Side-chain recognition between a minibinder and a WXG100 protein

The target is a WXG100 family type VII secretion target from Streptosporangium, possibly a single domain of the protein: MVIYDGYEVDPQALRQRATAFTAAGTTLEDAKGRLKAALAAGGSPWGDDQYGKRFEKGYEPLMQAILQKLDESVEALHEIKRGLDVMATRYEEADRQSTVRP

The starting design is a minibinder of 93 residues: SKAFFDALKDVFKEVKEAQKNDREASEEIIEEISGKKLRKKLRKAQEEYEEVVEELIELFEEALENFEKEAKAIVDLLDLDDFRLEFFEELEN

The two are predicted to dock like this:
Amino acid sequence: MVIYDGYEVDPQALRQRATAFTAAGTTLEDAKGRLKAALAAGGSPWGDDQYGKRFEKGYEPLMQAILQKLDESVEALHEIKRGLDVMATRYEEADRQSTVRP
Amino acid sequence: SKAFFDALKDVFKEVKEAQKNDREASEEIIEEISGKKLRKKLRKAQEEYEEVVEELIELFEEALENFEKEAKAIVDLLDLDDFRLEFFEELEN
């Protein structure tokens, strides 16, 4: 914990909480991989006949939108985590300078 | 098939869990940050993520609802086709 006049932020607590955003990002990347594997399994969930292929074409835009939003969600989580790590580093540098006081 | 539908439901469940965990973590960090400028930046980034995730959730809900509706429609059509085919076979005999 860093106790500096006017600061109440613990840099280690920030870093530990930032791992939650990494864990959430990993979960979404795993989910994306599972969805892509299911789409690439060589069959249609509806069957390979004419009706199944027509349903698959109707679902393709939705699946592509979902995959794109998963990517956007992962990037947003990475940006939050990166910002928290930068903040923690800046507080740690300030703490080292304050802790060396005679 | 049911396997794809189950995979889609599992992915959707994971997305909702990730969003819940992220929101809880973000709110805890925001309360700990004393700098108003830093707190505002984090809250804005979290709001942007939540907007994207809400759109993602709506897409999953639409996909699940459409899957169930289309599957039911196909089953109804197949029942009609089976009945119609059986009827014509009796006429040929």

The site runs along the target's helices. The binder's first helix lies against target residues A31, L28, F21 and R17, while its second follows a strip from Y91 and M87 past L77 and I66 to Y59 and F55. The binder's amino terminus meets the target loop that carries P45 and W46. All the structures and outcomes described here come from computation, and none has been measured in an experiment. Each step compares one mutation with the reference, meaning the best design up to that point.

1. The first mutation is E to D at position 70, in the binder's second helix, where the glutamate rests against target F55. The computed effect is neutral, and the starting design remains the reference. Aspartate still reaches F55, which suggests that the length of an acidic side chain matters little here.

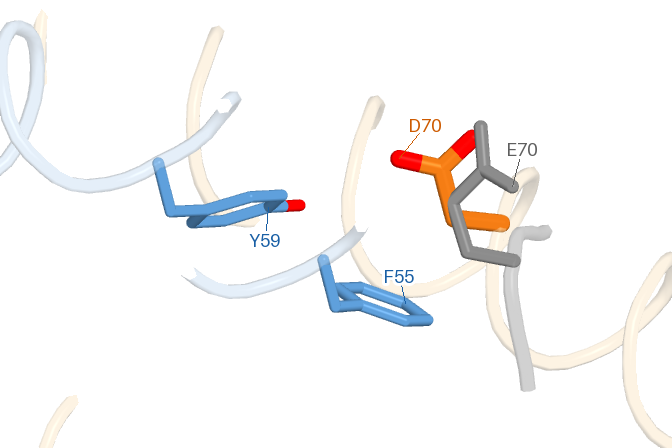
E to D at position 70, with the old side chain in gray, the new one in orange, and target F55 and Y59 in blue. Only one of the repeated predictions is pictured each time, with dashes for its possible hydrogen bonds; the text follows the consensus of the predictions, so the two can differ.

2. I to V at position 33 trims a binder loop residue that has no steady contact with the target. The mutation is expected to hurt and is set aside. The variant cannot be placed on the target with confidence, a result that direct contacts do not explain.

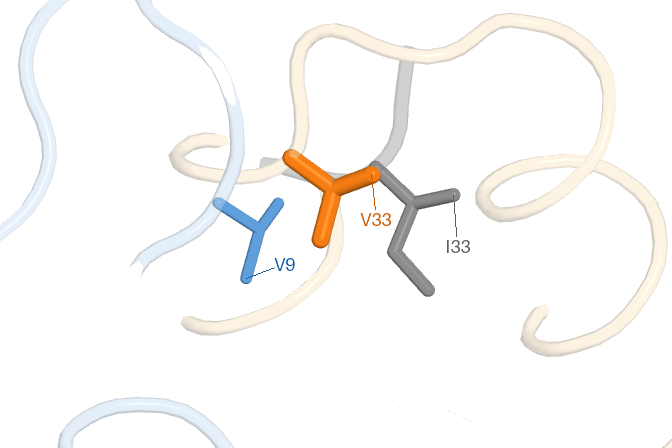
I to V at position 33, shown with target V9.

3. Y to F at position 49 removes the hydroxyl from a ring in the second helix that lies against target S73, A76 and L77. This is computed to be unfavorable, so tyrosine stays. No reliable complex is predicted, and since the hydroxyl has no evident hydrogen bond to the target, the cause is unclear.

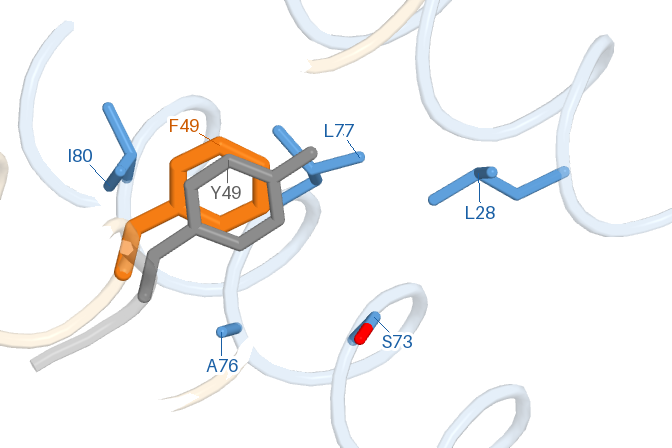
Y to F at position 49, among target L28, S73, A76, L77 and I80.

4. Near the start of the second helix, L to D at position 38 replaces a leucine that touches target M87 and Y91. The change is expected to help, and the variant becomes the reference. Aspartate keeps the contact with M87, forms a salt bridge with R90 and makes a hydrogen bond to Y91. A carboxylate probably suits this patch because it can pair with both the arginine's charge and the tyrosine's hydroxyl, which leucine cannot do.

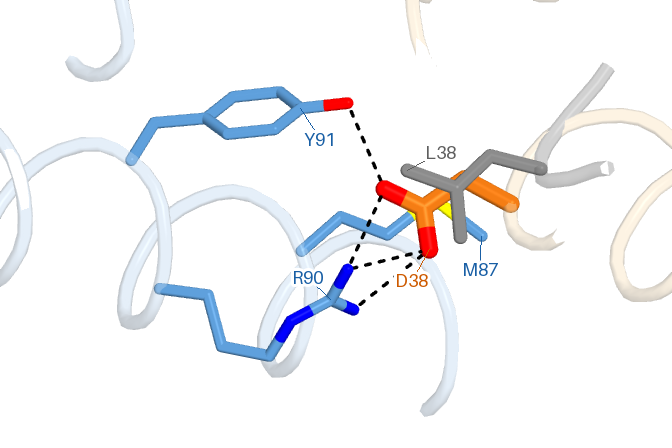
L to D at position 38, beside target M87, R90 and Y91.

5. F to A at position 4 removes a ring from the first helix that contacts target L35, A38, L39, P45, W46, Y59 and M63. The computed outcome is strongly unfavorable, and phenylalanine is retained. The alanine variant has no dependable binding arrangement. The ring likely fills a hydrophobic hollow between the target's helices and loop, which a methyl group would leave mostly empty.

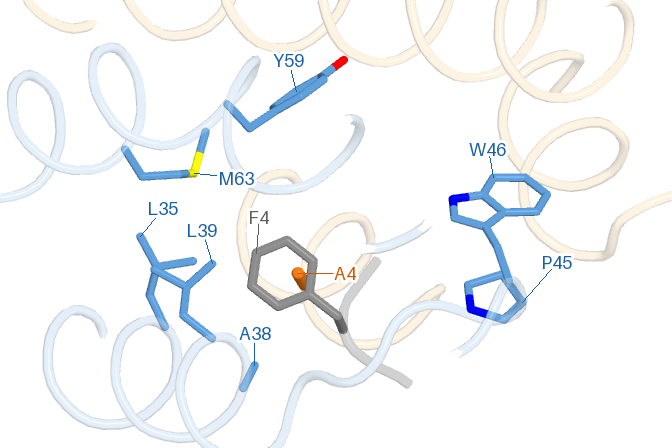
F to A at position 4, surrounded by target L35, A38, L39, P45, W46, Y59 and M63.

6. Midway along the second helix, L to V at position 56 shortens a side chain that meets target I66, K69 and L70. Little difference is expected, and the reference stands. Valine loses I66 but holds K69 and L70, while contacts along the binder's first helix shift. A smaller hydrophobic residue appears to be adequate.

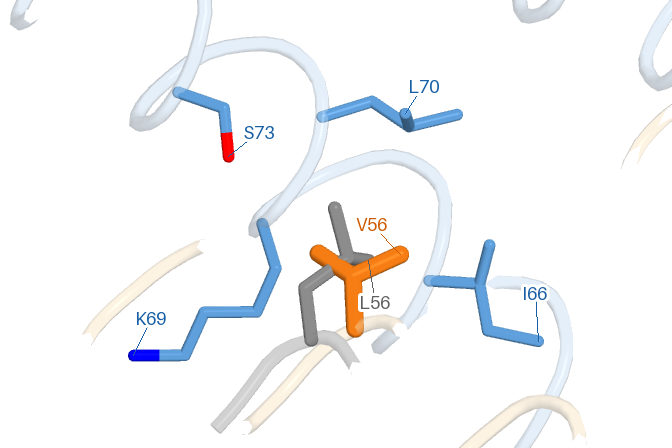
L to V at position 56, with target I66, K69, L70 and S73.

7. D to M at position 38 puts a flexible, nonpolar chain in place of the aspartate that engages target M87, R90 and Y91. It is expected to hurt badly, and aspartate stays. The complex is no longer predicted with confidence. Methionine cannot reproduce the salt bridge and is a poor hydrogen-bond partner, which plausibly accounts for part of the loss.

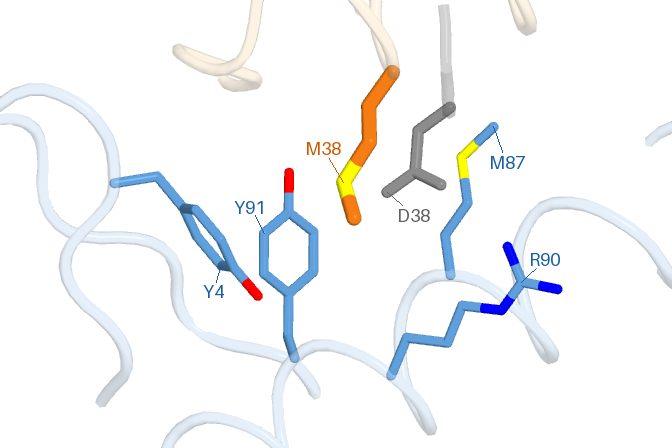
D to M at position 38, with target Y4, M87, R90 and Y91.

8. I to R at position 29, late in the first helix, alters a residue lying against target R17, F21 and L84. The mutation is computed to be highly unfavorable and is dropped. No trustworthy placement emerges. Arginine would bring a long, charged chain into a largely nonpolar patch beside the target's own R17, so charge burial and repulsion are both likely costs.

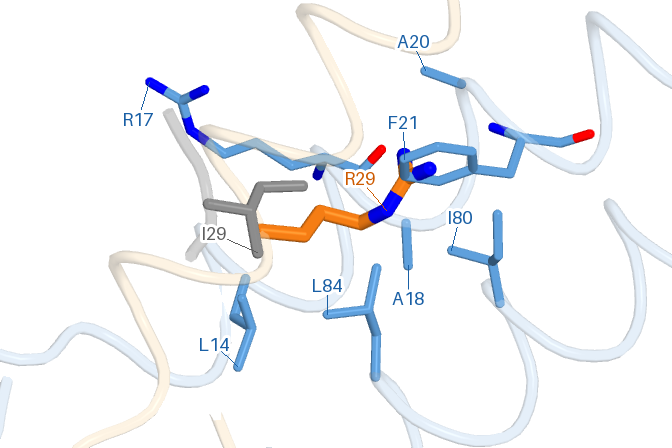
I to R at position 29, laid onto the earlier design's pose, near target L14, R17, F21, I80 and L84.

9. Y to F at position 49 is now made in the reference carrying D38, where the tyrosine touches target A76, L77 and I80. Here it is computed to be favorable, and F49 is carried forward. Phenylalanine lies against S73, A76 and L77, and binder S34 gains a contact with target Y91. The mostly nonpolar surface seems to need no hydroxyl, but that does not explain the contrast with step 3. The backgrounds differ only at position 38, so the effect may depend on how that end of the helix is held.

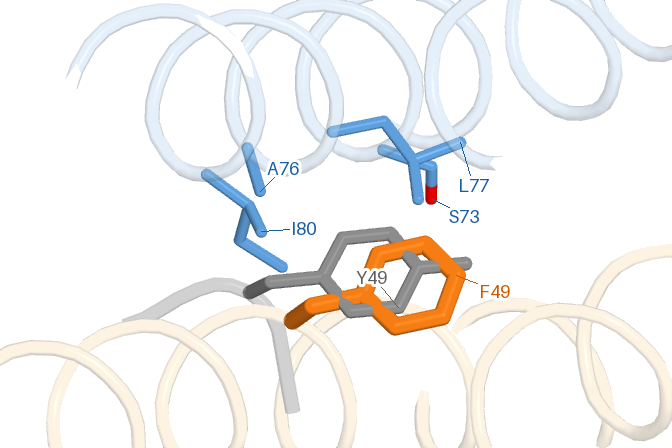
Y to F at position 49, against target S73, A76, L77 and I80.

10. L to R at position 56 introduces a positive charge where leucine contacts target I66, K69 and L70. This is expected to hurt severely, so leucine remains. The binder's position on the target becomes uncertain. Since valine is tolerated, the likely difficulty is fitting a larger, charged group among hydrophobic side chains and next to K69.

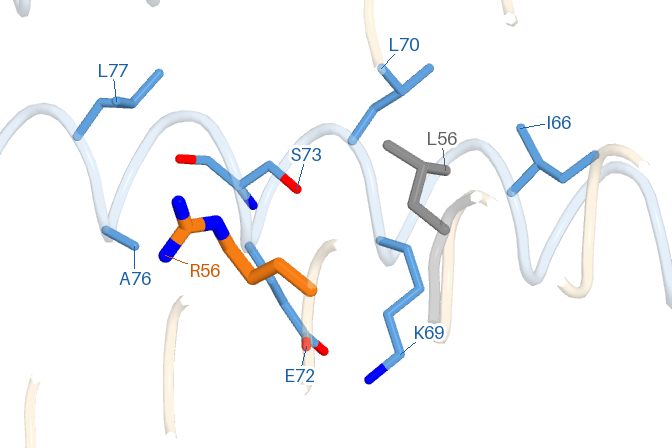
L to R at position 56, superimposed on the earlier design's pose, near target I66, K69, L70, E72 and S73.

11. In the first helix, A to Q at position 18 enlarges a residue whose methyl group touches target L28. The result is computed to be very unfavorable, and alanine is kept. The variant yields no convincing complex. The helices probably approach too closely here to admit a longer, polar side chain.

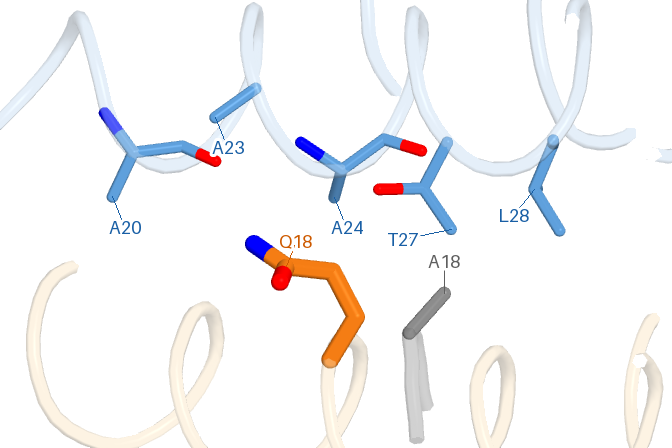
A to Q at position 18, overlaid on the earlier design's pose, with target A20, A23, A24, T27 and L28.

12. One helical turn along, D to L at position 22 replaces an aspartate that sits against target F21 and L77. It is expected to hurt greatly and is not adopted. Leucine keeps those neighbors and adds A24, but binder A18, A25 and F49 lose their contacts with target L28, F21 and S73, respectively. Leucine's shape may disturb the surrounding fit, so an added local contact need not improve the whole interface.

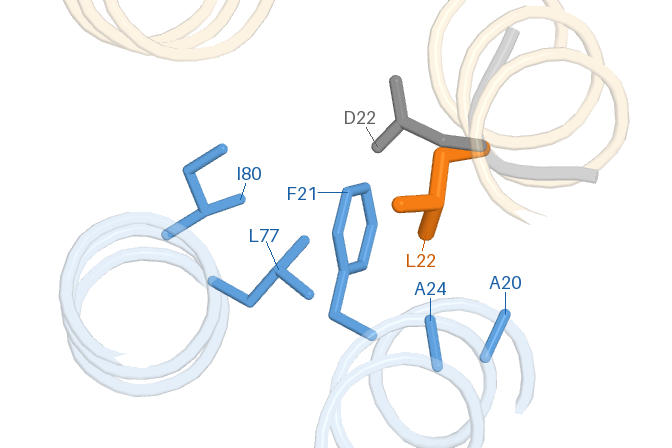
D to L at position 22, facing target A20, F21, A24, L77 and I80.

13. D to N at position 38 substitutes a neutral amide for the carboxylate that pairs with target R90 and Y91, next to M87. The mutation is computed to be markedly unfavorable, and D38 stays. No binding mode is predicted reliably. Because asparagine is nearly the same size, the negative charge appears to be what sets aspartate apart. The contacts do not explain why the original leucine supports a defined complex when asparagine and methionine do not.

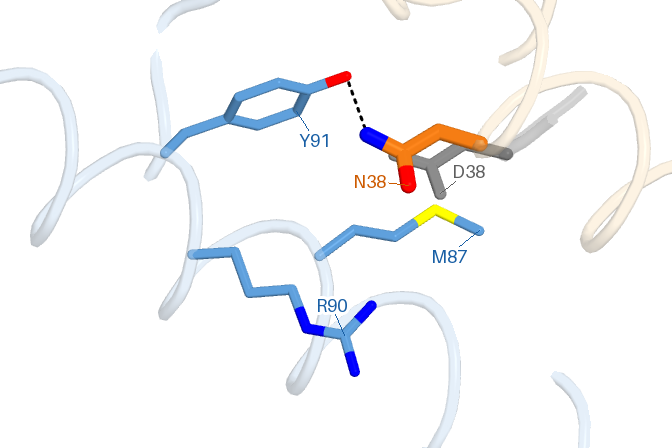
D to N at position 38, next to target M87, R90 and Y91.

14. A to L at position 25 adds bulk to a first-helix residue touching target F21. It is expected neither to help nor to hurt, leaving the reference unchanged. Leucine also meets F21. Elsewhere, binder I29 and L42 gain contacts while V15 and A18 lose theirs with target L28, and these shifts may offset each other.

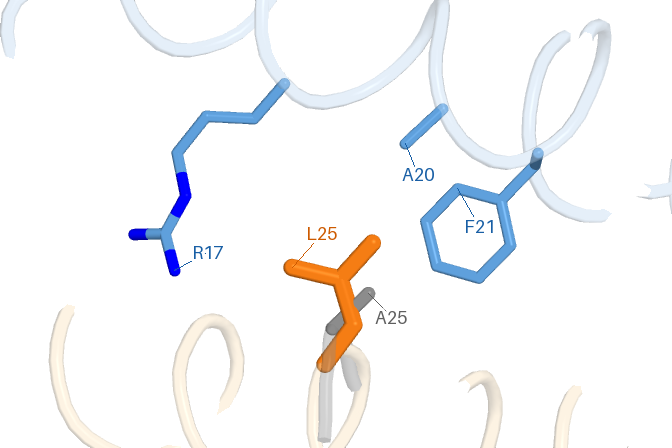
A to L at position 25, near target R17, A20 and F21.

15. D to I at position 22 exchanges the aspartate beside target F21 and L77 for a beta-branched hydrophobic residue. The computed outcome is about even, and aspartate is retained. Like leucine in step 12, isoleucine adds A24 and costs binder A18 its contact with target L28, but it preserves the contacts of binder A25 and F49. Leucine's penalty therefore seems to arise from shape more than from the loss of charge.

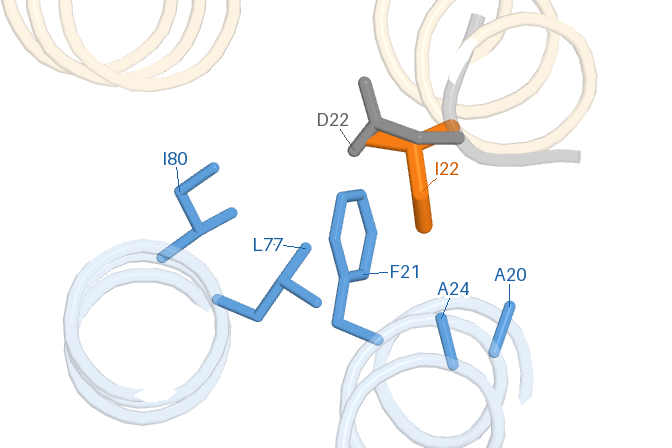
D to I at position 22, with target A20, F21, A24, L77 and I80.

16. E to Y at position 70 places an aromatic ring where glutamate touches target F55. This is expected to help substantially, and the variant becomes the reference. Tyrosine nestles against target W46, Y51 and F55 and forms hydrogen bonds with the backbone of W46 and G52. It probably suits this aromatic cluster by offering both a broad packing surface and a hydroxyl that reaches the backbone, a combination that glutamate and aspartate lack.

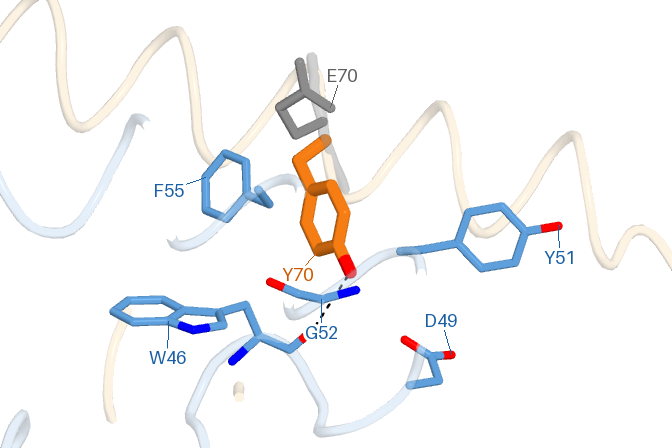
E to Y at position 70, among target W46, D49, Y51, G52 and F55.

17. F to L at position 60 swaps a ring in the second helix, in contact with target I66, for an aliphatic chain. No appreciable change is computed, and phenylalanine stays. Leucine maintains the I66 contact, suggesting that this spot does not require an aromatic residue.

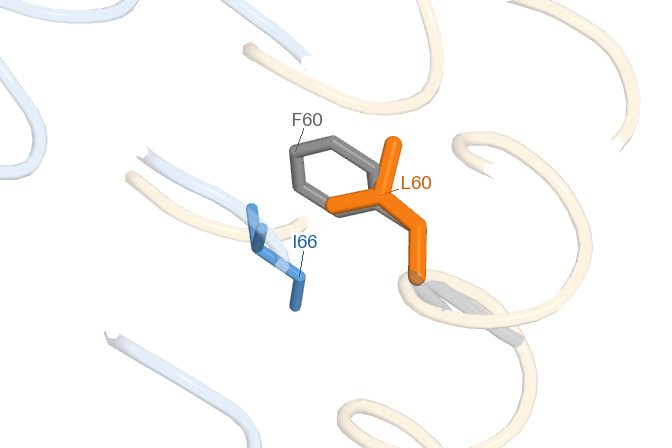
F to L at position 60, beside target I66.

The best design overall comes from step 16 and combines L to D at position 38, Y to F at position 49 and E to Y at position 70. It is computed to be far more favorable than the start, and its interface is predicted with confidence.

Its sequence is: SKAFFDALKDVFKEVKEAQKNDREASEEIIEEISGKKDRKKLRKAQEEFEEVVEELIELFEEALENFEKYAKAIVDLLDLDDFRLEFFEELEN

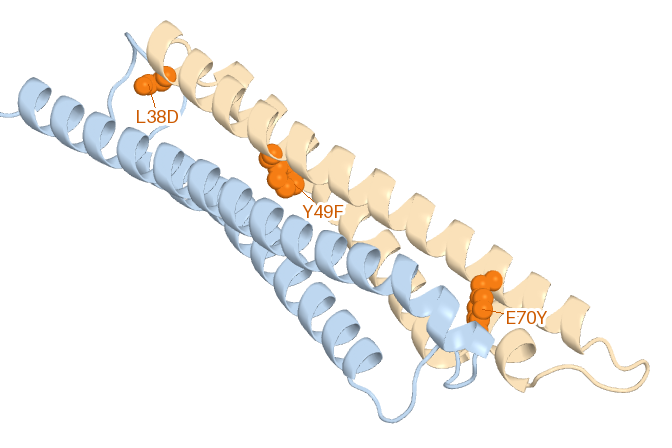
The whole final complex, with the target in pale blue, the binder in pale orange, and the side chains that differ from the start as orange spheres.

For this target, the predictions favor a binder with a closely fitted, largely hydrophobic center and specific polar interactions toward each end. At binder position 38 they favor aspartate, facing target R90 and Y91, over leucine, methionine or asparagine. At the other end they favor tyrosine at position 70, against target W46, Y51 and F55, and the large ring of binder F4 near target L39 and P45. Between these, the preferred binder residues are nonpolar: isoleucine at 29, leucine or valine at 56, a small alanine at 18, and phenylalanine at 49 when D38 is present.

There is some latitude in the binder, with leucine tolerated at positions 25 and 60 and isoleucine at 22, though none brings a predicted gain. The changes to avoid, on these predictions, are arginine at 29 or 56, glutamine at 18, leucine at 22, valine in place of loop residue I33, removal of the ring at 4, and loss of the negative charge at 38.